# A nanobody against a phage protein: reading the interface one substitution at a time

The target is a phage protein, possibly a single domain of it: MDQKQTAMRNKQRERQQRGDDFQAEIRRSWREIPNVWRMRIADGAGATRPGDEIVLTPEVNILAEMKRTESRRFSLDYMRPNQILGLRDFDQIIDRNLGLVFISFLNDSKGLDEAYAFRLITALIHMKKRNVNHIKLEEFQNQTVPCVLLPRLTYHEPSYDLSGVLTCYKSL

The binder is a nanobody (VHH) of 116 residues, and its starting sequence is: QVQLVESGGGLVQPGGRLRLSCAASGFTSKIYWMQWYRQSPGTERELVAAISAKGDVTDYGDSVKGRFTISRDNAKTTVYLEMNSLKPEDTATYYCSALDFLLTYWGRGTQVTVSS

In silico complex, binder last:
Amino acid sequence: MDQKQTAMRNKQRERQQRGDDFQAEIRRSWREIPNVWRMRIADGAGATRPGDEIVLTPEVNILAEMKRTESRRFSLDYMRPNQILGLRDFDQIIDRNLGLVFISFLNDSKGLDEAYAFRLITALIHMKKRNVNHIKLEEFQNQTVPCVLLPRLTYHEPSYDLSGVLTCYKSL
Amino acid sequence: QVQLVESGGGLVQPGGRLRLSCAASGFTSKIYWMQWYRQSPGTERELVAAISAKGDVTDYGDSVKGRFTISRDNAKTTVYLEMNSLKPEDTATYYCSALDFLLTYWGRGTQVTVSS
């Protein structure tokens, strides 16, 4: 009982840290793009938050949710109802508003380190048509689902090239 | 046509128990989340509890955590809210909600009143 509870808490802490790491990496990545205003949405205060970060640019407004997985698929189970509704409702207010999920596929033991941005509404339509609750990594790789590849940048602290989000958002 | 029908509301004394049920019908696609919300007059509708399609992930509002339990029976297409240690502050109309991939569905609501 005690060992099992400790192991479960350690696994939960690891998952939280991996998610926190990805959020920090994405936040760092926006610093390299000019004319970006952004605000992290705080956890606290008992309010149900709609996403992780608001990002305003000359081209597009983004409500962003960041997820990281060791799996080879994005699962809708990674999204809580408030996150799904938040991104969907934001996206539907005006054309320049996009509800985006940033997904990191990171599994060191399998040599997997890939990241993508996708529009949640488009992904929901994709999954509904196929009556599944997931999108396989291969569907991101071959663009079966509309998405933007986020290349790793290695010359500083870990970050990503997010320029594709701003140049390709209309295709999402 | 999708329908959500709540039942089990009523008048109960403080410290009492109630079990709400929500019977769901007419769904042609997988329902990702089933939820209970509540609303008192003059307030915004607030999340009480949520349960995933498989029933393996649950979430609760802070004010009910530890007192309420959400569960579902997918064979009967029904979701439940077990409410224990009820307080006057729990008085509200309770609504069942379902989140399909794209759409949110709502029931008519059932009244819960906690009063001596």

Binder residues are numbered sequentially along the chain shown, not by an antibody scheme. Structures and outcomes alike are computed: likely, but unverified, predictions from a structural model.

The site on the target is mostly helical. One stretch supplies L76, P81, I84 and R88; another supplies L124, I125, M127 and K128; a loop with V132 lies beside them. The surface is therefore greasy, with basic residues at its edges. In the starting model, the binder meets it with two loops. From CDR1, Y32 lies against L76 and I84, W33 covers R80 and P81 while hydrogen-bonding to the backbone of M79, and Q35 touches P81. From CDR3, L99 sits on P81 and I84, F101 reaches L76, M127, K128 and V132, and L102 contacts L124 and I125 while its backbone hydrogen-bonds to R88.

## Trial 1: A50V and D100E

A50, in CDR2, makes a slight contact with the target's P81. D100, in CDR3, just grazes K128. The first substitution adds bulk to a small side chain; the second lengthens an acid without changing its charge.

Taken together, the A50V and D100E substitutions may well leave the binder holding the target less tightly than the running best, which here is the starting design. The model settles on no reliable placement for either new side chain. Extra bulk at position 50 may be poorly accommodated, but the pair does not show which change matters.

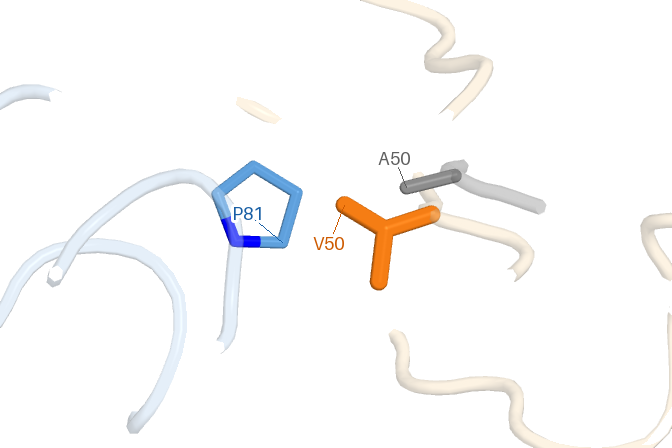
Close-up of A50V beside the target's P81, with the old side chain in gray, the new one in orange and the target's residue in blue. Only one of the repeated predictions is pictured each time, with dashes for its possible hydrogen bonds; the text follows the consensus of the predictions, so the two can differ.

## Trial 2: Y32F and T58G

Y32, in CDR1, rests on the target's L76 and I84. T58, in CDR2, has no steady contact. Y32F removes a hydroxyl and keeps the ring; T58G removes a side chain altogether.

It seems that the Y32F and T58G variant binds the target about as strongly as the running best, so the starting design is retained. In the model, F32 still covers L76 and now meets N133 instead of I84, while G58 only brushes R80. Elsewhere, K54 gains a salt bridge with D77 and D59 reaches A47, but F101 loses L76. The likely reading is that gains and losses roughly cancel, with the aromatic ring at 32 preserved.

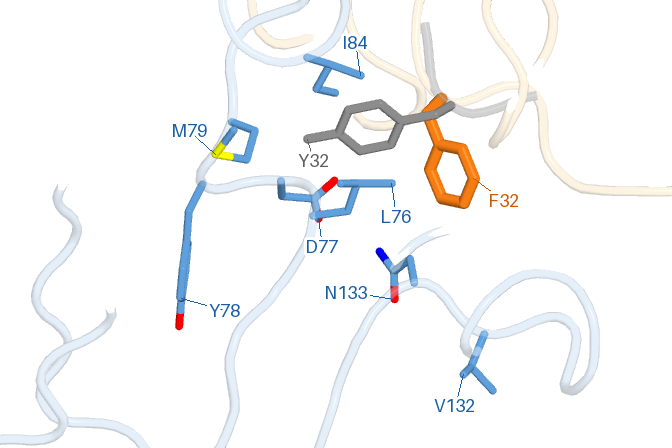
Close-up of Y32F with the target's L76, D77, Y78, M79, I84, V132 and N133.

## Trial 3: Y32N and Q35D

Both positions are in CDR1. Y32 covers L76 and I84, and Q35 lies against P81. Y32N exchanges an aromatic ring for a small polar group, and Q35D exchanges a neutral side chain for a charged one.

Upon Y32N and Q35D, the complex with the target is predicted to form less readily, and the starting design stays in place. Neither new residue has a dependable modelled position. A plausible reason is that both changes put more polar or charged groups against a greasy patch, though their separate effects remain unknown.

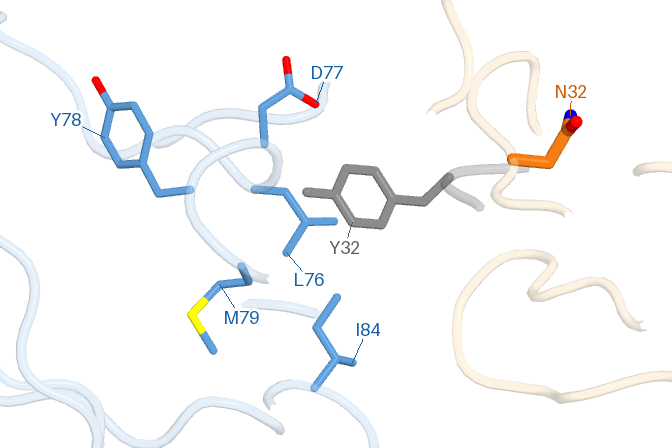
Close-up of Y32N, laid onto the earlier design's pose, with the target's L76, D77, Y78, M79 and I84.

## Trial 4: F101L and L102A

These neighbors form the tip of CDR3. F101 spans L76, M127, K128 and V132; L102 packs against L124 and I125, and its backbone hydrogen-bonds to R88. Both substitutions stay hydrophobic but shrink the side chain.

If F101L and L102A are engineered into this binder, the target is expected to find it a looser partner. The starting design remains the running best. The new side chains cannot be placed with confidence, but lost hydrophobic surface is a reasonable inference, shared between the two positions.

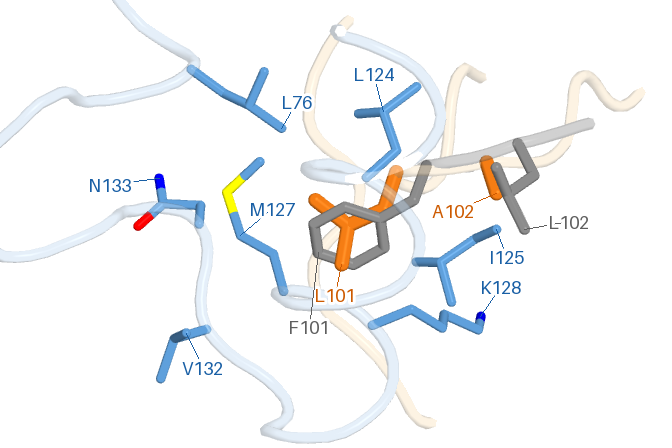
Close-up of F101L and L102A with the target's L76, L124, I125, M127, K128, V132 and N133.

## Trial 5: D100L

D100 in CDR3 makes only a glancing contact with the target's basic K128. D100L replaces its negative charge with a hydrophobic side chain.

One would expect the D100L variant, compared with the running best, to bind the target just as tightly; the starting design is kept. L100 has no steady contact in the model. The acid was contributing little there, which probably explains why its removal costs so little.

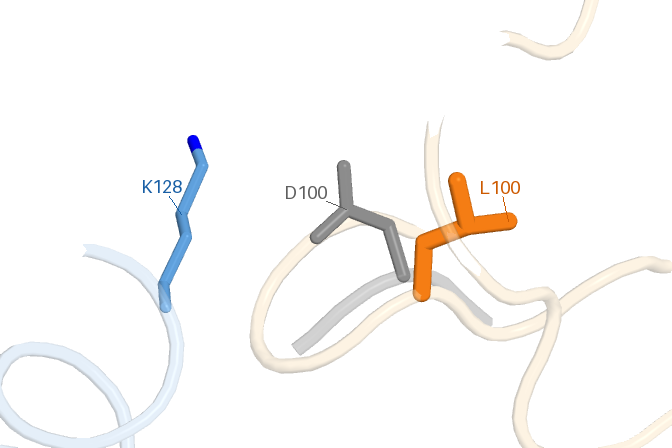
Close-up of D100L beside the target's K128.

## Trial 6: S29T and L99F

S29, in CDR1, skims K128. L99, in CDR3, packs on P81 and I84. S29T adds a methyl group, while L99F introduces a larger, aromatic side chain.

Taken together, the S29T and L99F substitutions may well make the binder hold the target less tightly than the running best, so they are not carried forward. Neither residue is placed reliably. The ring may be too large for the space L99 fills, but S29T came with it and could share the blame.

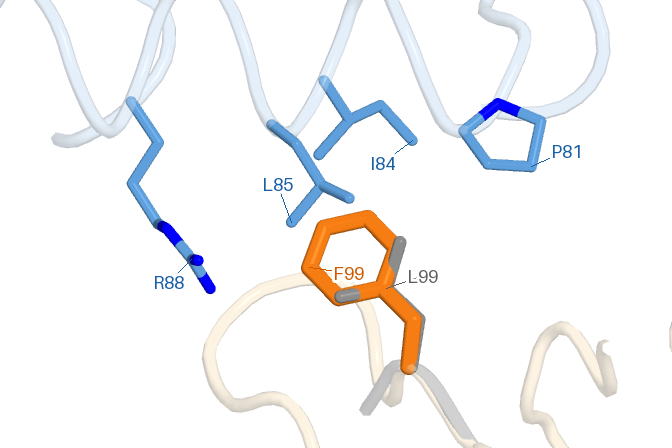
Close-up of L99F, laid onto the earlier design's pose, with the target's P81, I84, L85 and R88.

## Trial 7: A50T and L99Y

A50 touches P81 lightly, and L99 rests on P81 and I84. A50T adds size and a hydroxyl; L99Y brings a large ring with a polar end.

It seems that the A50T and L99Y variant binds the target less strongly than the running best, by the model's reckoning, and the starting design stands. Again, no trustworthy contacts emerge for the new residues. Added bulk at either position could be responsible, and this pairing cannot separate them.

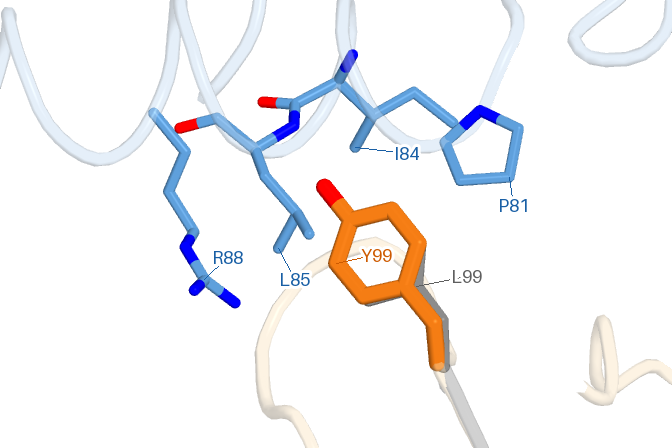
Close-up of L99Y, laid onto the earlier design's pose, with the target's P81, I84, L85 and R88.

## Trial 8: Y32I and L99H

Y32 lies on L76 and I84; L99 lies on P81 and I84. Y32I keeps a hydrophobic residue but removes the ring, and L99H puts a polar ring in place of an aliphatic chain.

Upon Y32I and L99H, the complex with the target is predicted to form less readily. The starting design is still the one to beat. The model gives no firm position for either residue. A polar histidine suits the greasy surface of P81 and I84 poorly, which may contribute, as may the loss of the tyrosine.

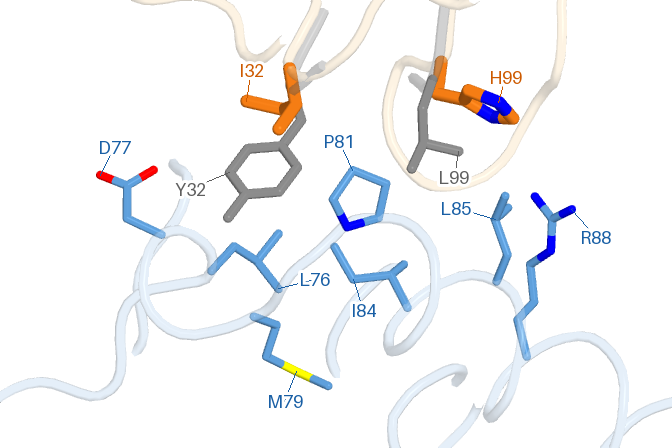
Close-up of Y32I and L99H with the target's L76, D77, M79, P81, I84, L85 and R88.

## Trial 9: V57R

V57, in CDR2, has no steady contact with the target. V57R replaces it with a long, positively charged side chain, in a region where the target presents the acidic D77.

If V57R is engineered into this binder, the target is expected to find it a tighter partner, and this variant becomes the running best. The side chain of R57 hydrogen-bonds to the backbone of D77. Because the substitution stands alone, the predicted gain belongs to it, probably through this new polar contact from a position that was idle.

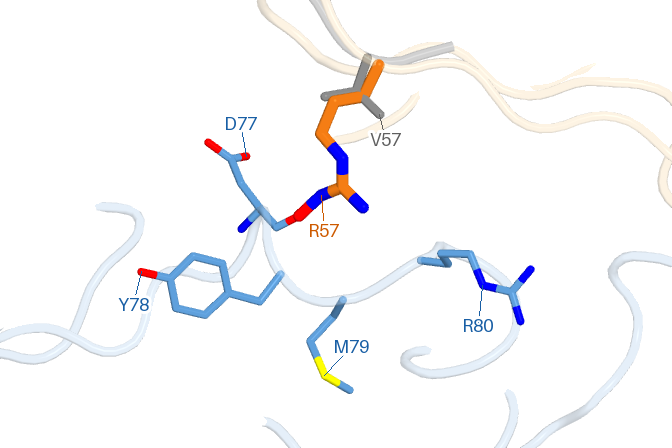
Close-up of V57R with the target's D77, Y78, M79 and R80.

## Trial 10: L99K and L103P

The background now carries R57. L99 still packs on P81 and I84, and L103, also in CDR3, lightly touches R88 and K128. L99K introduces a positive charge; L103P introduces a residue that restricts the backbone.

One would expect the L99K and L103P variant, compared with the running best, to bind the target much more weakly. The V57R design is retained. Neither new residue is confidently positioned. A lysine is a poor match for a hydrophobic patch, and proline may disturb the loop, but the large predicted loss cannot be divided between them.

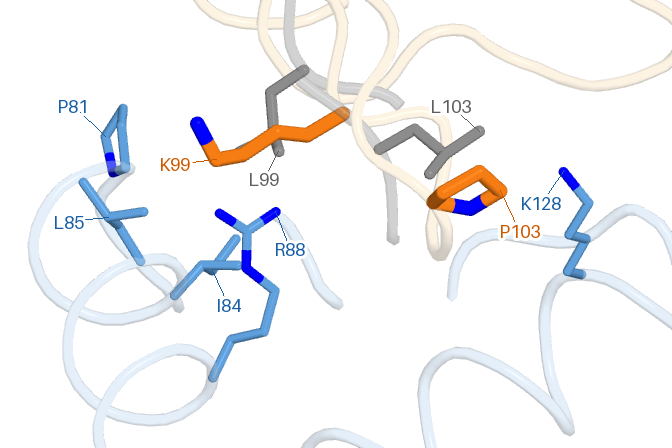
Close-up of L99K and L103P with the target's P81, I84, L85, R88 and K128.

## Trial 11: R57I

R57 hydrogen-bonds through its side chain to the backbone of D77. R57I replaces it with a hydrophobic residue that cannot make that bond.

Taken alone, the R57I variant may well bind the target less tightly than the running best, so R57 stays. I57 does pack against D77, but the hydrogen bond is gone, and the binder's L47 also loses its contact with A47. The likely reason is that a greasy side chain beside an acid is a poor substitute for a polar one.

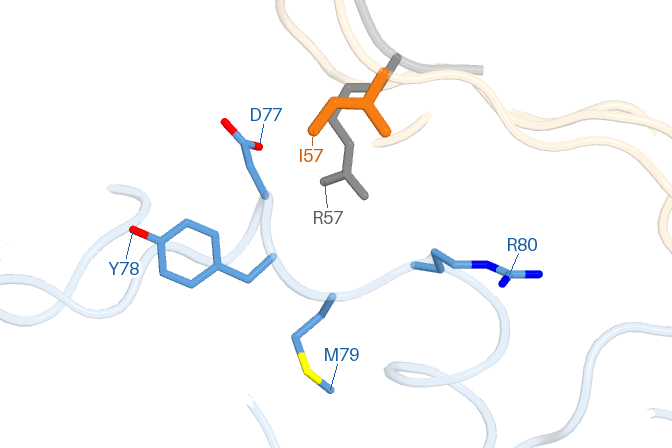
Close-up of R57I with the target's D77, Y78, M79 and R80.

## Trial 12: F101Y and L102F

F101 packs on L76, L124, M127, K128 and V132. L102 contacts L124 and I125, with its backbone bonded to R88. F101Y adds a hydroxyl to the ring; L102F turns an aliphatic side chain into an aromatic one.

It seems that the F101Y and L102F variant binds the target far more strongly than the running best, according to the model, and it takes over that role. Y101 retains most of the packing, and its side chain hydrogen-bonds to the backbone of V132. F102 keeps its earlier contacts and adds K128. The extra hydrogen bond and wider packing both plausibly help, in proportions this trial cannot reveal.

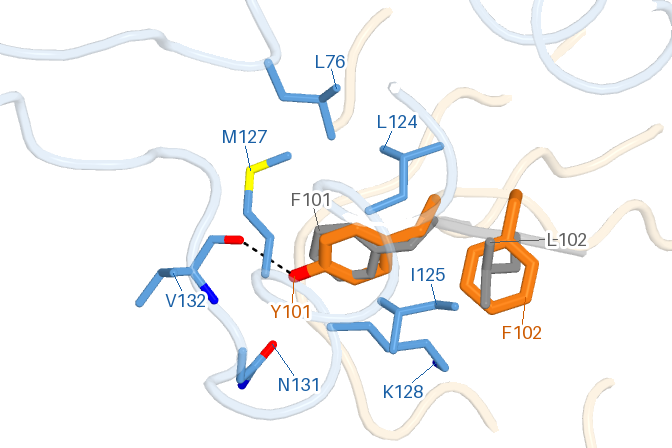
Close-up of F101Y and L102F with the target's L76, L124, I125, M127, K128, N131 and V132.

## Trial 13: T104E

T104, near the end of CDR3, hydrogen-bonds to the target's R88. T104E substitutes a longer, negatively charged side chain facing that same basic residue.

Upon T104E, the complex with the target is predicted to form less readily, and T104 is retained. Yet E104 forms a salt bridge with R88 and packs on L85. These contacts look favorable, so they do not explain the result.

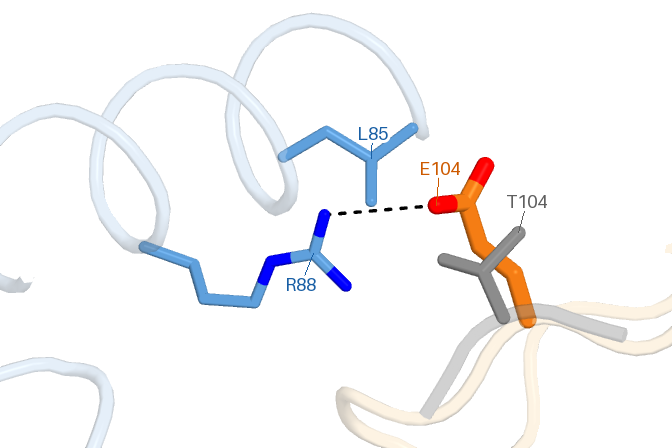
Close-up of T104E with the target's L85 and R88.

## Trial 14: K54R and Y101M

K54, in CDR2, lightly touches D77. Y101 packs on L76, L124, M127 and K128 and hydrogen-bonds to the backbone of V132. K54R preserves the positive charge; Y101M swaps the ring for a flexible hydrophobic chain.

If K54R and Y101M are engineered into this binder, the target is expected to find it a much looser partner. The design from trial 12 remains the running best. No reliable pose is available for either residue. Methionine cannot replace the tyrosine's side-chain hydrogen bond, a likely part of the loss, although K54R is not ruled out.

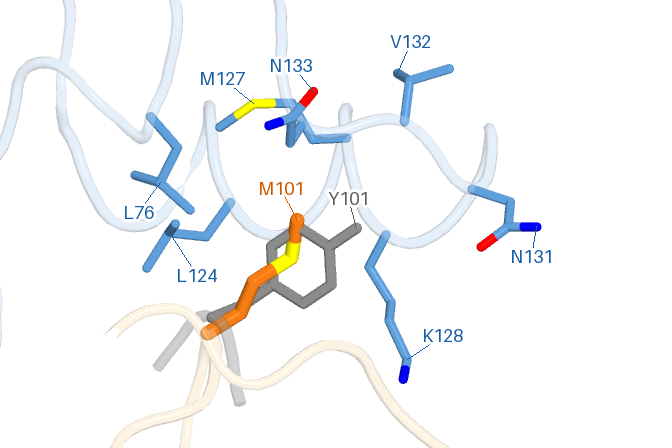
Close-up of Y101M with the target's L76, L124, M127, K128, N131, V132 and N133.

## Trial 15: K54R and Y101V

K54R appears again, at the same light contact with D77. Y101, with its broad packing and its bond to V132, this time becomes valine, which is shorter and has no polar group.

One would expect the K54R and Y101V variant, compared with the running best, to bind the target much more weakly; the trial 12 design is kept. The model cannot place the new side chains securely. Valine offers neither the ring's surface nor its hydroxyl, which probably matters, but K54R is shared with the preceding trial and its own effect stays unresolved.

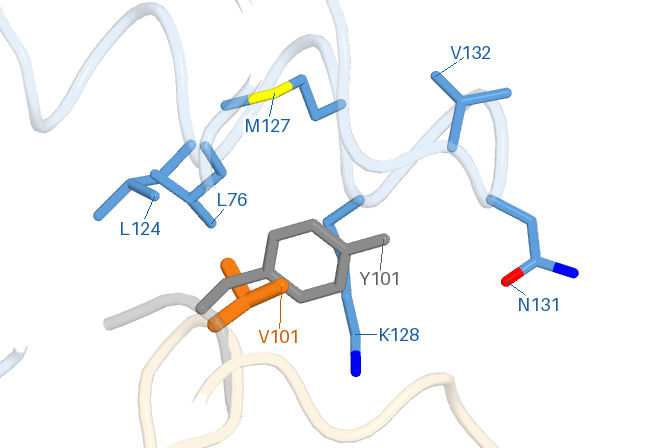
Close-up of Y101V with the target's L76, L124, M127, K128, N131 and V132.

## Trial 16: I31T and F102M

I31, in CDR1, has no steady contact. F102 packs on L124, I125 and K128, and its backbone hydrogen-bonds to R88. I31T makes the first position smaller and more polar; F102M replaces a rigid ring with a flexible hydrophobic chain.

Taken together, the I31T and F102M substitutions may well make the binder hold the target more tightly than the running best, and they are carried forward. T31 now packs on N133, while M102 keeps every contact listed for F102. A salt bridge between D100 and K128 disappears. The new contact with N133 may help, but the trial does not isolate either substitution.

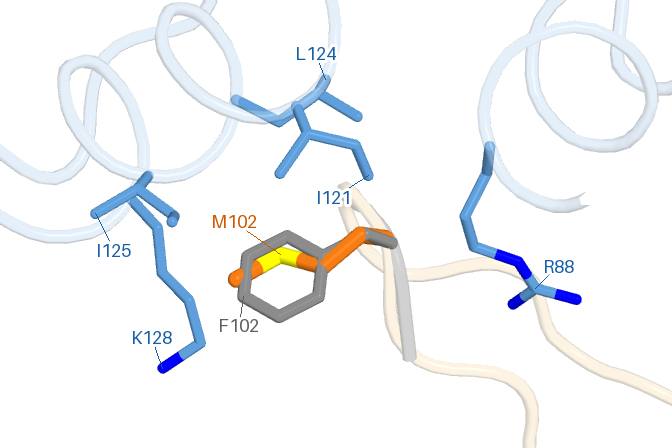
Close-up of F102M with the target's R88, I121, L124, I125 and K128.

## The final design and what this target wants

The design from trial 16 is the overall best, predicted to bind far more tightly than the starting nanobody. It carries I31T, V57R, F101Y and L102M: QVQLVESGGGLVQPGGRLRLSCAASGFTSKTYWMQWYRQSPGTERELVAAISAKGDRTDYGDSVKGRFTISRDNAKTTVYLEMNSLKPEDTATYYCSALDYMLTYWGRGTQVTVSS

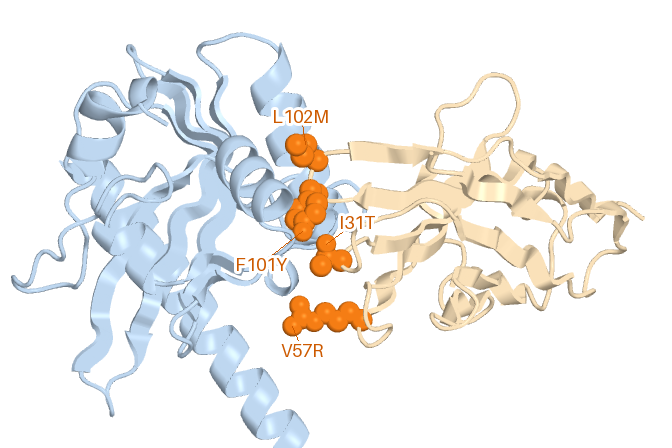
The whole final complex, with the target in pale blue, the binder in pale orange, and the side chains that differ from the start as orange spheres.

The predictions favor a CDR3 that fills the greasy surface between the target's helices. Position 101 carries much of this: it wants an aromatic ring, preferably tyrosine, which covers L76, L124 and M127 and also bonds to the backbone of V132. Leucine, methionine and valine all fare worse there, though always alongside another substitution. Position 102 wants a sizeable hydrophobic side chain against L124 and I125. Phenylalanine and methionine both appear in improved designs, while alanine appears in a weaker one.

Position 99 is best left as leucine, against P81, I84 and L85. Phenylalanine, tyrosine, histidine and lysine all accompany predicted losses, but never alone. Position 104 favors threonine, which hydrogen-bonds to R88; glutamate is predicted to be worse despite its opposite charge. Position 100 is tolerant, since leucine does as well as aspartate.

In CDR2, position 57 gives the clearest lesson: arginine, bonded to the backbone of D77, is predicted to beat both valine and isoleucine. K54 and D59 complete the polar rim through salt bridges with D77 and R80. Enlarging A50 coincides with losses both times, so a small residue is the cautious choice. In CDR1, W33 and Q35 meet P81, and T31 meets N133. Position 32 seems to accept phenylalanine in place of tyrosine, while asparagine and isoleucine occur only in weaker pairs.

Overall, the predictions favor hydrophobic bulk at the center, polar side chains reaching backbone or charged groups at the rim, and caution about placing charge on the P81 and I84 patch or shrinking the tip of CDR3.